# Fitting an antibody to a helix-loop-helix surface of a PadR protein

The target was an Actinomycetes protein containing the C-terminal domain of a PadR transcription regulator. The site comprised two helical stretches and the acidic loop between them.

Target sequence: MKPDDLRRHLDEEARFFAEAAARYEEYPKAKDRGEFGDSPQTRSMRIAIEAGVRLYRTLAEWAEWAKTVPPNSSATTDS

Starting antibody Fv: VH: QVQLQQSDAELVKPGASVKISCKASGYNFEIYETHWAKQKPEQGLEWIGYIFPLFDSIKYNEKFKGKATLTADKSSSTAYMQLNSLTSEDSAVYFCKREDKGHWGQGTTLTVSS VL: DIQMTQSPASLSVSVGETVTITCRASENIDKYLAWYQQKQGKSPQLLVYAADKLADGVPSRFSGSGSGTQYSLKINSLQSEDFGSYYCQHYDDFPYTFGGGTRLEIK

The predicted pose of the binder on its target:
């Protein structure tokens, strides 16, 4: 894989994960604003979705970090 | 403004199937459970189940498993309930309701008649 | 399933009176109980949730109380617009179930 192709892939992944985090985040925000009833089911869902938000946020951060790593160039190896 | 608009009343024959729709507007349909309830003219209300579009999660009252099928279309913000193998016992008003403190559809009357 | 036993089934009262409607759950529902009002031909409307919390816009003459298996809805100084049917519903665990309803008629 060429370095530019890897960077393009990581850009796409970072955007995807960040958008997923933002989409999931709407539920905890709405729940915390009192837009939902207070029931065992909504409390459980609040916790589960928070895990998803944190997971996707971490993956987005990973993808952004990966873009800063120097390319693993196949040109650094001469045979 | 939050609104749940249900499809029109249905008159159907025994043995048929019907699909009732519930179109949501004014809110993020994907992050709210949409619940369904049945009300017979002389009876109280029965909870059928819900669908949560974000995860495509569905929960049924066991009484309605096999009778009702819940689906949702995120792109049109519409929940659906299909009722199968209809009998006169299925004649009722059916409501959809957003998971929260007070948003109900207007109801859909189903009449199953020979 | 948790059974909700609601009483009375019907009640005929005059404007200005105070009424109490009760619901008993077959097992503890930890105050996960709502009260709804339904006018003829209309959708149910939430009055009370969490057993004793008034929904937005509901007049203060309505109040809910109870814990464990015993719950009540009280309407002080009944108004003509209060007639209709009333239902309790628990939402503690699945399936959710409703009480049989109370028809409130103005004498």
């Amino acid at each position: 894989m060429k370095p530019d192709d890897l960077r393009r892939h990581l850009d796409e992944e970072a955007r995807f994960f960040a958008e997923a985090a933002a989409r999931y985040e709407e539920y905890p925000k709405a729940k915390d604003r009192g837009e939902f009833g207070d029931s065992p089911q909504t409390r459980s869902m609040r916790i589960a979705i928070e895990a998803g938000v944190r997971l996707y946020r971490t993956l987005a951060e990973w993808a952004e970090w990966a873009k800063t790593v120097p390319p693993n160039s196949s040109a650094t190896t001469d045979s | 403004q939050v609104q749940l608009q249900q499809s029109d009343a249905e008159l159907v024959k025994p043995g048929a199937s019907v699909k009732i729709s519930c179109k949501a507007s004014g809110y993020n349909f994907e992050i709210y459970e949409t619940h369904w309830a049945k009300q017979k003219p002389e009876q109280g209300l029965e909870w059928i189940g819900y669908i949560f579009p974000l995860f495509d999660s569905i929960k049924y009252n066991e009484k309605f498993k096999g009778k009702a099928t819940l689906t949702a279309d995120k792109s049109s913000s519409t929940a659906y309930m299909q009722l199968n193998s209809l009998t006169s016992e299925d004649s009722a008003v059916y409501f959809c309701k957003r998971e929260d403190k007070g948003h109900w559809g207007q109801g859909t009357t189903l009449t199953v008649s020979s | 399933d948790i059974q909700m036993t609601q009483s009375p089934a019907s009640l005929s009262v005059s404007v200005g009176e105070t009424v109490t409607i009760t619901c008993r759950a077959s097992e503890n529902i930890d105050k996960y109980l709502a009260w709804y009002q339904q006018k003829q031909g209309k959708s149910p409307q939430l009055l009370v949730y969490a057993a004793d919390k008034l929904a937005d816009g509901v007049p203060s003459r309505f109040s809910g109380s109870g814990s464990g298996t015993q719950y009540s809805l009280k309407i002080n100084s009944l108004q003509s617009e209060d007639f209709g049917s009333y239902y309790c519903q628990h939402y503690d665990d699945f399936p959710y179930t409703f009480g049989g309803g109370t028809r409130l008629e103005i004498k």

Heavy- and light-chain residues carry the prefixes H: and L:, numbered sequentially along each chain, and target residues carry no prefix. All structures were computed models, and effects on binding were predicted by scoring them rather than measured.

Initially, CDR-H1 lay along the first helix near Glu26 and Tyr27, while CDR-H2 covered a hydrophobic patch including Met45 and Ile49 of the second. CDR-H3 met the loop, Gly34 to Ser39, and the light chain lay against Ser39, Pro40 and Gln41.

## Aromatic residues around the loop

The first design combined H:Y32F, L:Y32I and L:Y91S, and was superior to the start by the score. In CDR-H1, H:Tyr32 had hydrogen-bonded to Glu35 and rested against Phe36. Phenylalanine gave up that bond but packed against Glu26, Tyr27 and Ala30 as well as Phe36, suggesting that this niche suited a ring without a hydroxyl.

L:Ile32 in CDR-L1 kept the contacts with Ser39 and Pro40, which the small L:Ser91 in CDR-L3 only grazed. Nearby, H:Glu33 gained a hydrogen bond to Gln41 as the L:Asp92 backbone lost one. No replacement could be credited alone, and all three were carried forward.

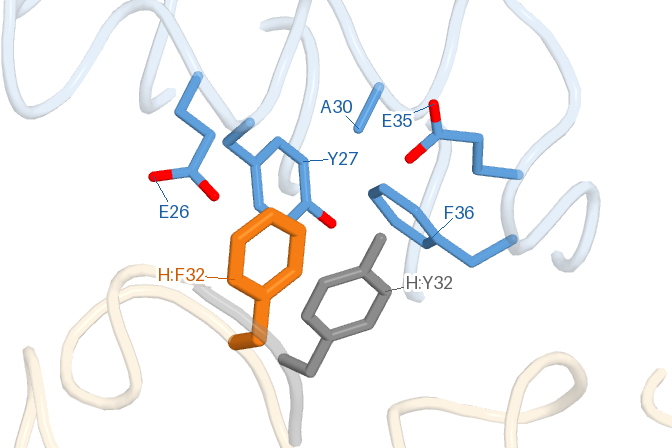
H:Y32F beside Glu26, Tyr27, Ala30, Glu35 and Phe36, with the old side chain gray, the new one orange and target residues blue. The close-ups each come from a single predicted structure, whose polar contacts are dashed; the text follows the consensus of the predictions, so the two can differ.

For H:D100N, L:Y49F and L:F94L together, the predicted effect was strongly negative. H:Asp100 in CDR-H3 had hydrogen-bonded to the Gly37 backbone, framework residue L:Tyr49 had lain against Gly34, and L:Phe94 in CDR-L3 against Gln41. The new design could not be placed reliably on the target, so the responsible replacement remained unknown.

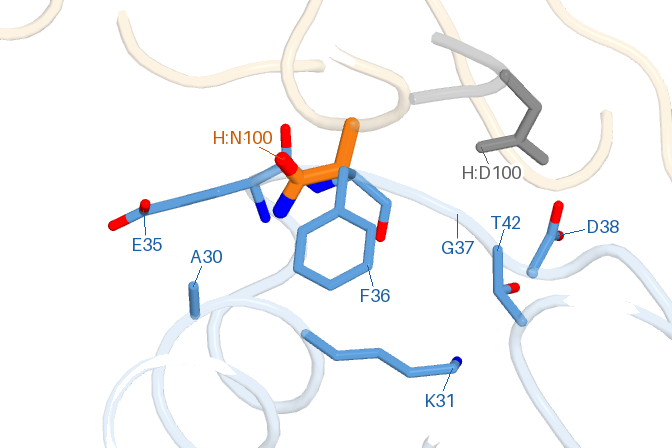
H:D100N laid onto the earlier pose, near Glu35, Phe36, Gly37 and Asp38.

A design with H:Y27F, H:F52Y and L:I32T was far inferior by the score. Previously H:Tyr27 in CDR-H1 had brushed Glu26, H:Phe52 in CDR-H2 had covered Met45, and L:Ile32 had met Ser39 and Pro40. Adding hydroxyls at two packing positions may have been costly, but there was no dependable pose to check.

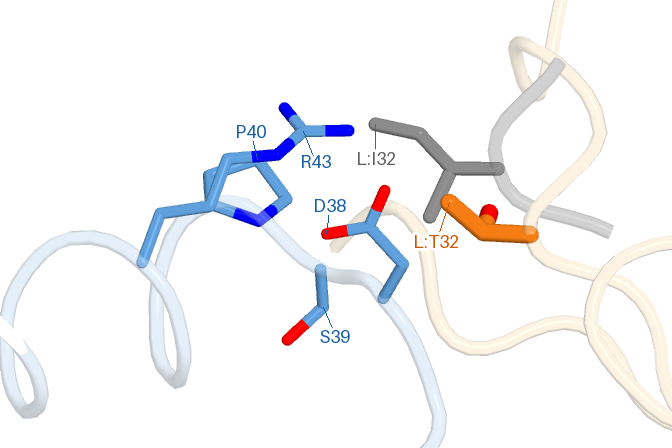
L:I32T with Asp38, Ser39, Pro40 and Arg43.

## Around Gln41, Glu35 and Phe36

The single CDR-H1 replacement H:E33Q had a negative predicted effect. Glutamate had hydrogen-bonded to Gln41, whereas glutamine found no lasting partner, perhaps because a neutral amide is a weaker acceptor than a carboxylate. The H:Asn28 backbone also lost its bond to Glu26, and H:Phe32 its packing against Glu26 and Tyr27.

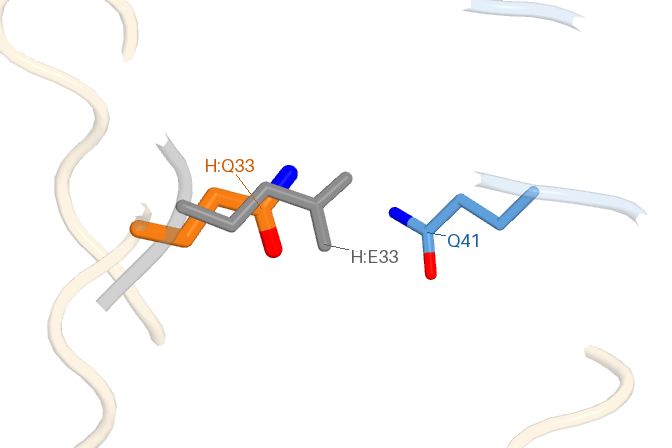
H:E33Q beside Gln41.

Reversing a CDR-H3 charge with H:R98E gave a much inferior score. H:Arg98 had formed a salt bridge with Glu35. Glutamate would put two acids face to face, and their repulsion probably explained why no credible complex emerged.

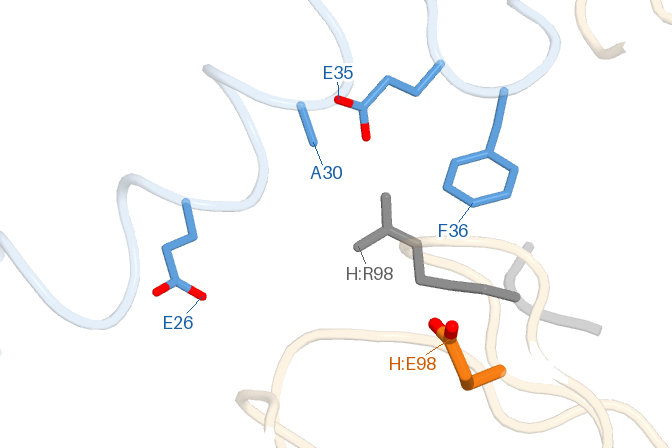
H:R98E with Glu26, Ala30, Glu35 and Phe36.

The predicted effect of H:F32S was large and negative. The ring had spanned the first helix and Phe36 of the loop. A small, polar serine presumably left that space unfilled, although the resulting pose was too uncertain to interpret.

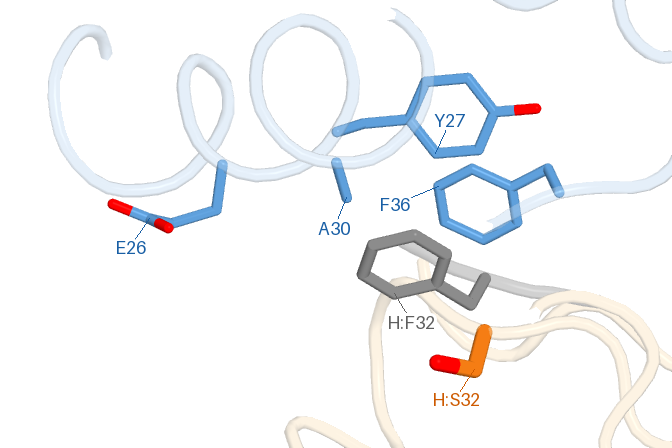
H:F32S among Glu26, Tyr27, Ala30 and Phe36.

With L:F94D, the design was far inferior by the score. Phenylalanine had offered Gln41 a broad, flat surface, which a short carboxylate that is costly to bury was unlikely to replace. The model settled on no clear placement.

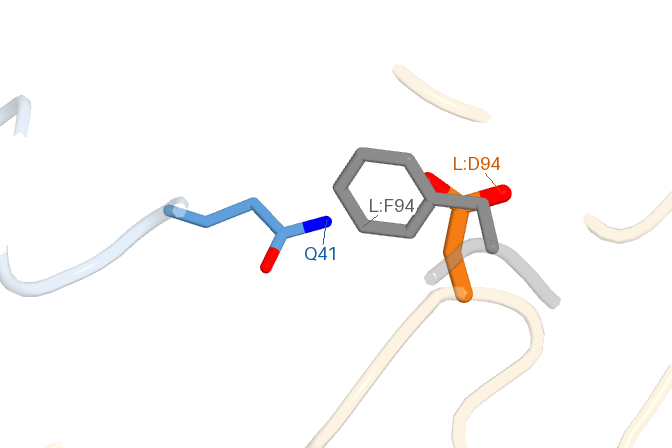
L:F94D next to Gln41.

H:E33Y also had a strongly negative predicted effect. No trustworthy pose remained to show a substitute for the glutamate's bond to Gln41. Together with the glutamine result, this suggested that the position needed a compact, charged acceptor, and that hydrogen-bonding ability alone was insufficient.

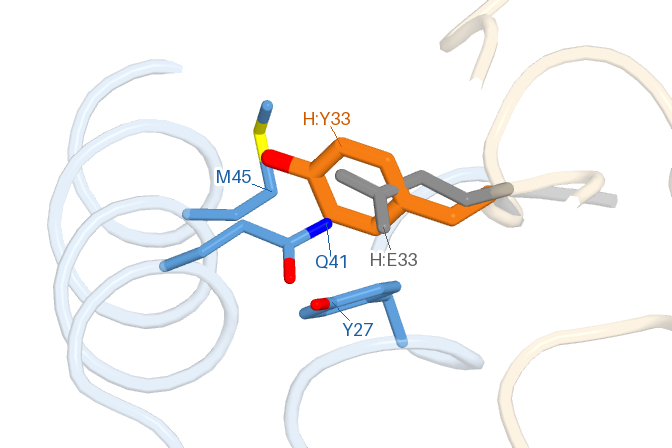
H:E33Y with Tyr27, Gln41 and Met45.

The next design restored two tyrosines, H:F32Y and L:I32Y, and added L:D92Y in CDR-L3. By the score it was inferior to the best design so far. L:Tyr32 extended its packing to Asp38 and Arg43, hydrogen-bonding to the latter, while L:Tyr92 only skimmed Pro40 and Gln41. H:Tyr32, however, kept Phe36 and lost the first helix, and both H:Glu33 and H:Tyr50 lost their bonds to Gln41. These losses may have outweighed the gains, which included CDR-H2 packing against Ile49.

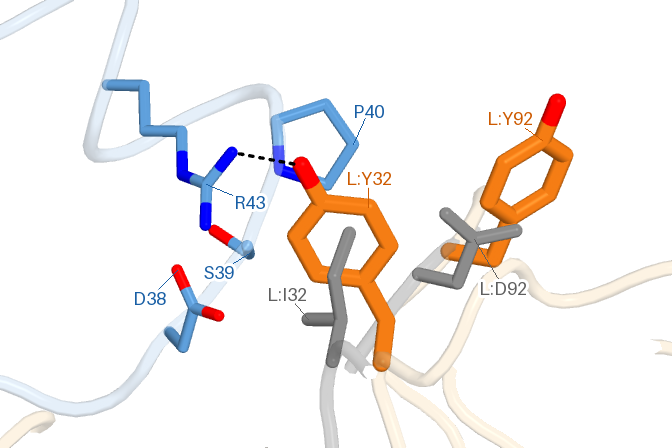
L:I32Y and L:D92Y with Asp38, Ser39, Pro40 and Arg43.

## CDR-H3 on the loop and CDR-H1 on the first helix

H:D100H was much inferior by the score. Aspartate had accepted a hydrogen bond from the Gly37 backbone. Histidine removed a negative charge and added bulk beside the loop, and without a reliable pose those possible causes could not be separated.

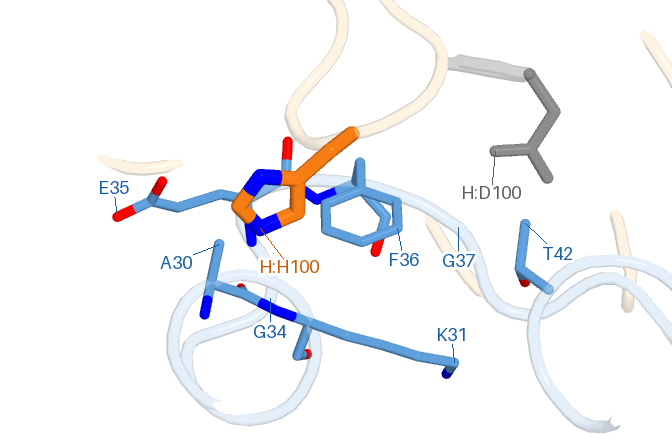
H:D100H laid onto the earlier pose, near Gly34, Glu35, Phe36 and Gly37.

Shortening a CDR-H1 side chain with H:I31V had a large negative predicted effect. Isoleucine had nestled against Tyr24, Glu26 and Tyr27. Valine is only one carbon smaller, yet the complex became ill-defined, suggesting that this patch required the full reach of isoleucine.

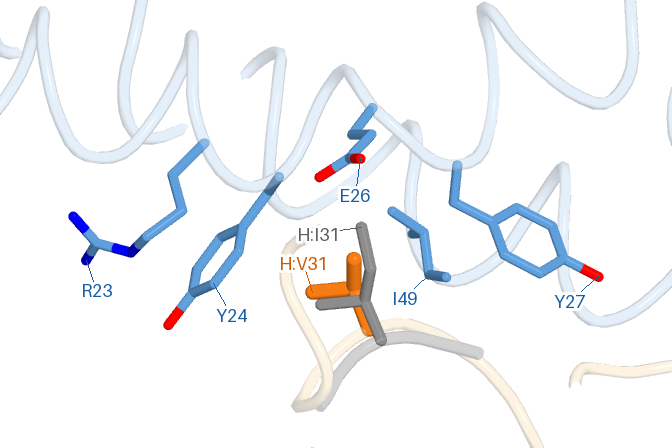
H:I31V with Arg23, Tyr24, Glu26, Tyr27 and Ile49.

For H:K101Q in CDR-H3, the predicted effect was strongly positive. Lysine had lain along Phe36 and Gly37 and formed a salt bridge with Asp38. Glutamine stayed against Gly37 and hydrogen-bonded to the Asp38 backbone instead. A neutral amide may have suited the loop's accessible main chain while costing less to desolvate.

Elsewhere, L:Tyr49 gained packing against Gly37, and H:Glu33 against Gln41. L:Phe94 lost its Gln41 contact and H:Asp100 its bond to Gly37, so neither interaction appeared indispensable in itself. This became the best design so far.

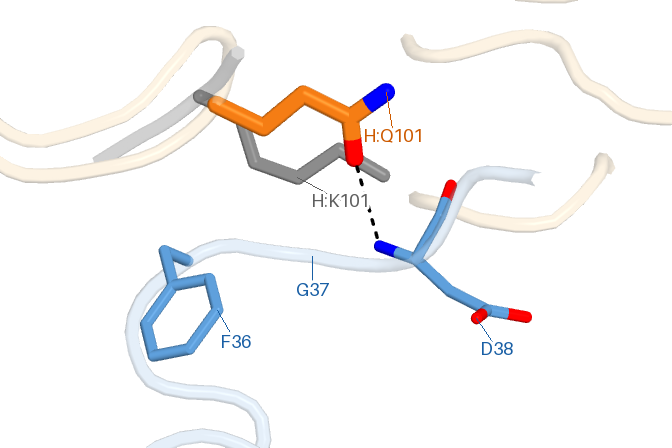
H:K101Q beside Phe36, Gly37 and Asp38.

On that background, H:Y27N was far inferior by the score. Tyrosine had only brushed Glu26, and asparagine just reached Arg23, but the antibody shifted. H:Glu30 gained a salt bridge with Arg23, while H:Arg98 lost its bridge to Glu35 and H:Asn28 its backbone bond to Glu26. The ring's own contacts explained little; it may have supported the shape of CDR-H1.

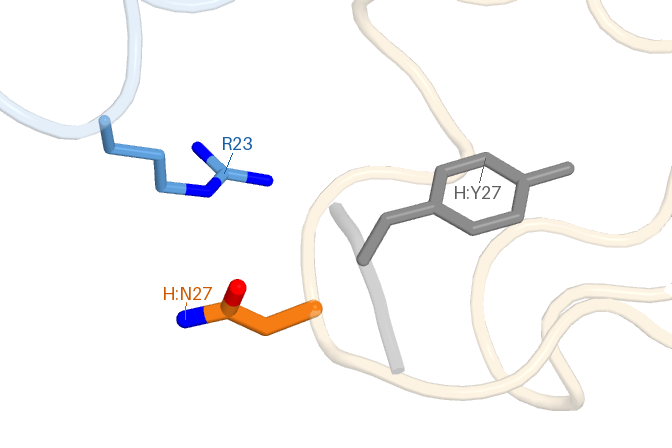
H:Y27N near Arg23, with the old binder laid onto the new pose.

The replacement H:I31R had a strongly negative predicted effect. Isoleucine's packing against Tyr24 and Tyr27 gave way to an unresolved interface. Arginine is long and charged, so this result and the valine one pointed to a need for a hydrophobic side chain of closely matched size.

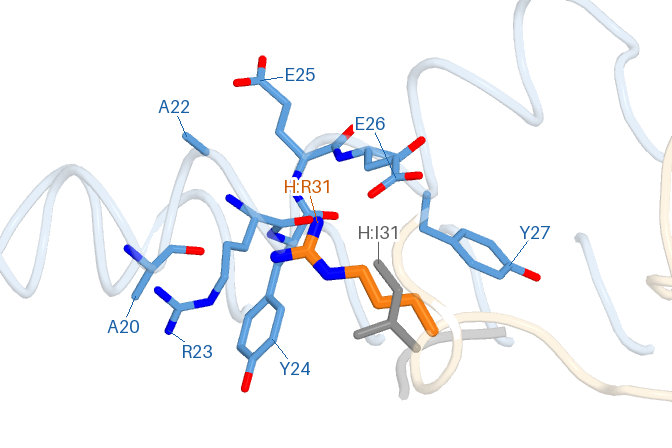
H:I31R laid onto the earlier pose, near Arg23, Tyr24, Glu26 and Tyr27.

## The two ends of the loop

L:I32A produced a design much inferior by the score. Isoleucine had covered Ser39 and Pro40, but alanine held no stable contact, presumably because a methyl group could not reach. The bond from H:Gln101 to the Asp38 backbone disappeared too.

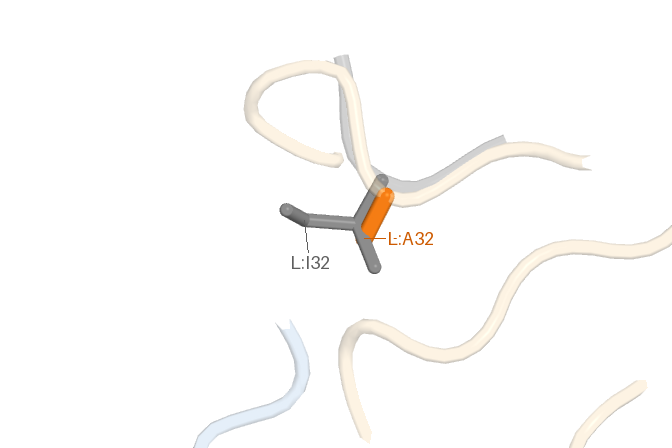
L:I32A with the old binder laid onto the new pose and no target residues drawn.

At the same position, L:I32Y was superior by the score and was carried forward. The ring kept Ser39 and Pro40 and added Asp38 and Arg43, apparently covering surface beyond isoleucine's reach. L:Ser91 gained a hydrogen bond to the Asp38 backbone, and packing against Gln41 passed from H:Glu33 back to L:Phe94. Isolating this return to the starting residue suggested that the first design had improved despite losing it, and that the three-tyrosine design had suffered from its other replacements, although the backgrounds differed.

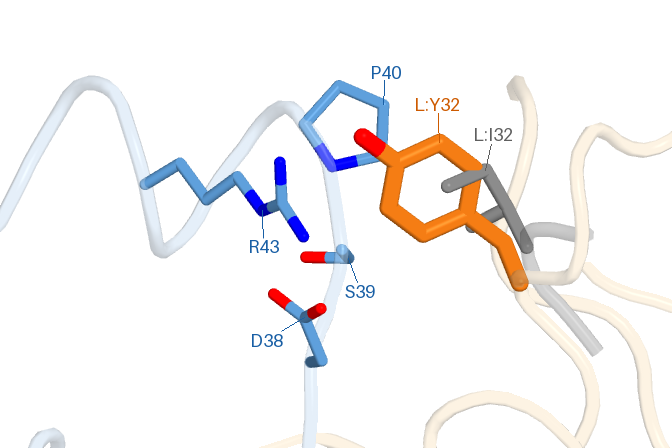
L:I32Y with Asp38, Ser39, Pro40 and Arg43.

The predicted effect of H:G102W in CDR-H3 was large and negative. Glycine had scarcely met Glu35 and Phe36. Tryptophan packed against Glu35, and its neighbors made new loop contacts, but H:Gln101 lost its bond to Asp38, H:Ile31 its contact with Glu26, and H:Leu54 its contact with Ile49. Accommodating the indole probably rearranged CDR-H3 at the expense of the wider interface.

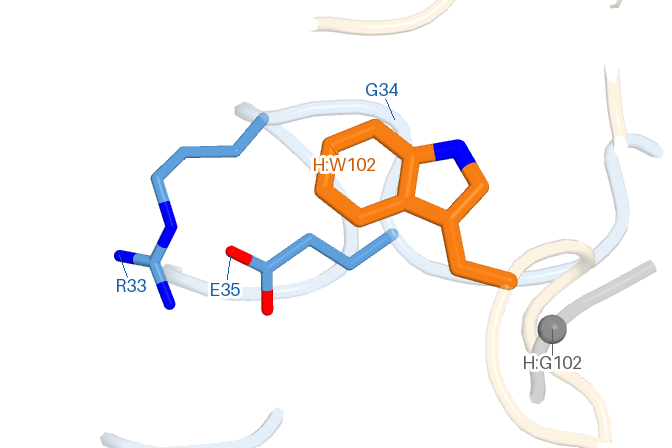
H:G102W near Arg33, Gly34 and Glu35, with the old binder laid onto the new pose.

Combining H:F32I, L:Y32T and L:Y49V gave a score far inferior to that of the best design so far. With three rings exchanged for smaller branched side chains, H:Ile32 merely grazed Ala30, L:Thr32 hardly reached Asp38 and Ser39, and L:Val49 kept Gly34 but traded Gly37 for Glu35. The pose moved, and H:Glu33 left Gln41 for Tyr27 and Lys31. Lost aromatic packing was a plausible cause, though no single replacement could be blamed.

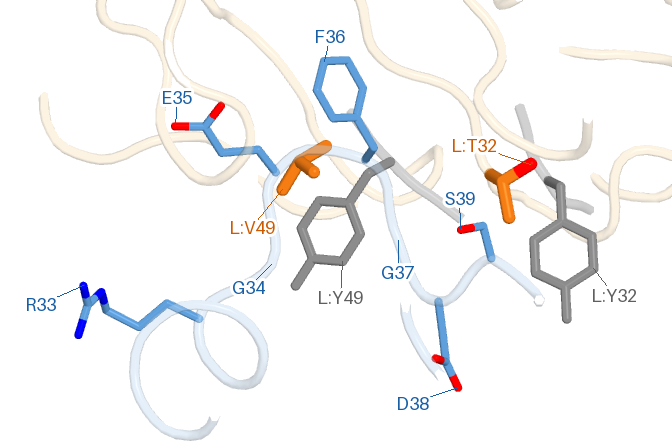
L:Y49V and L:Y32T along the target from Arg33 to Ser39.

## The whole interface

The best design overall carried H:Y32F, H:K101Q and L:Y91S, with L:Tyr32 restored. It was far superior to the start by the score, and its interface was predicted with confidence.

Final sequence: VH: QVQLQQSDAELVKPGASVKISCKASGYNFEIFETHWAKQKPEQGLEWIGYIFPLFDSIKYNEKFKGKATLTADKSSSTAYMQLNSLTSEDSAVYFCKREDQGHWGQGTTLTVSS VL: DIQMTQSPASLSVSVGETVTITCRASENIDKYLAWYQQKQGKSPQLLVYAADKLADGVPSRFSGSGSGTQYSLKINSLQSEDFGSYYCQHSDDFPYTFGGGTRLEIK

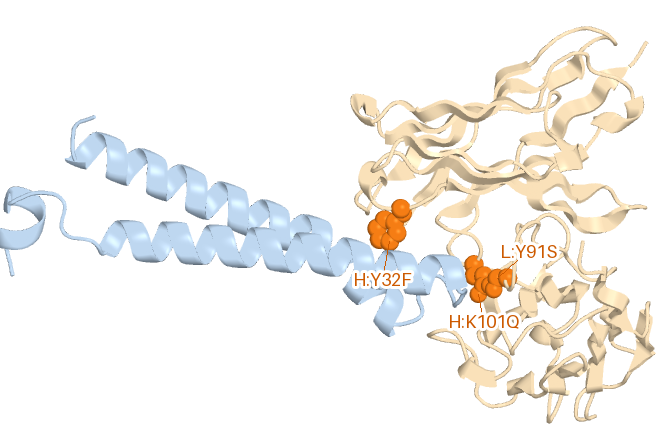
The final complex, with the target pale blue, the binder pale orange and side chains that differ from the start as orange spheres.

On the helices, the predictions favored closely fitted nonpolar side chains: H:Ile31 against Tyr24 and Tyr27, and H:Phe32 between the first helix and Phe36. H:Phe52, H:Leu54 and H:Phe55 covered Met45 and Ile49, though none was tested alone. At Gln41 they favored the carboxylate of H:Glu33 and the ring of L:Phe94, with H:Tyr50 adding a hydrogen bond.

Along the loop, they favored a positive H:Arg98 opposite Glu35, but a neutral H:Gln101 bonding to the Asp38 backbone, which L:Ser91 also reached. The broad ring of L:Tyr32 was preferred over Ser39 and Pro40, while L:Tyr49 lay across the glycines. The predictions argued against shrinking the packing residues or making them charged, removing the charges of H:Glu33 or H:Asp100, and reversing that of H:Arg98. They also favored keeping H:Tyr27 and H:Gly102, however little either touched the target.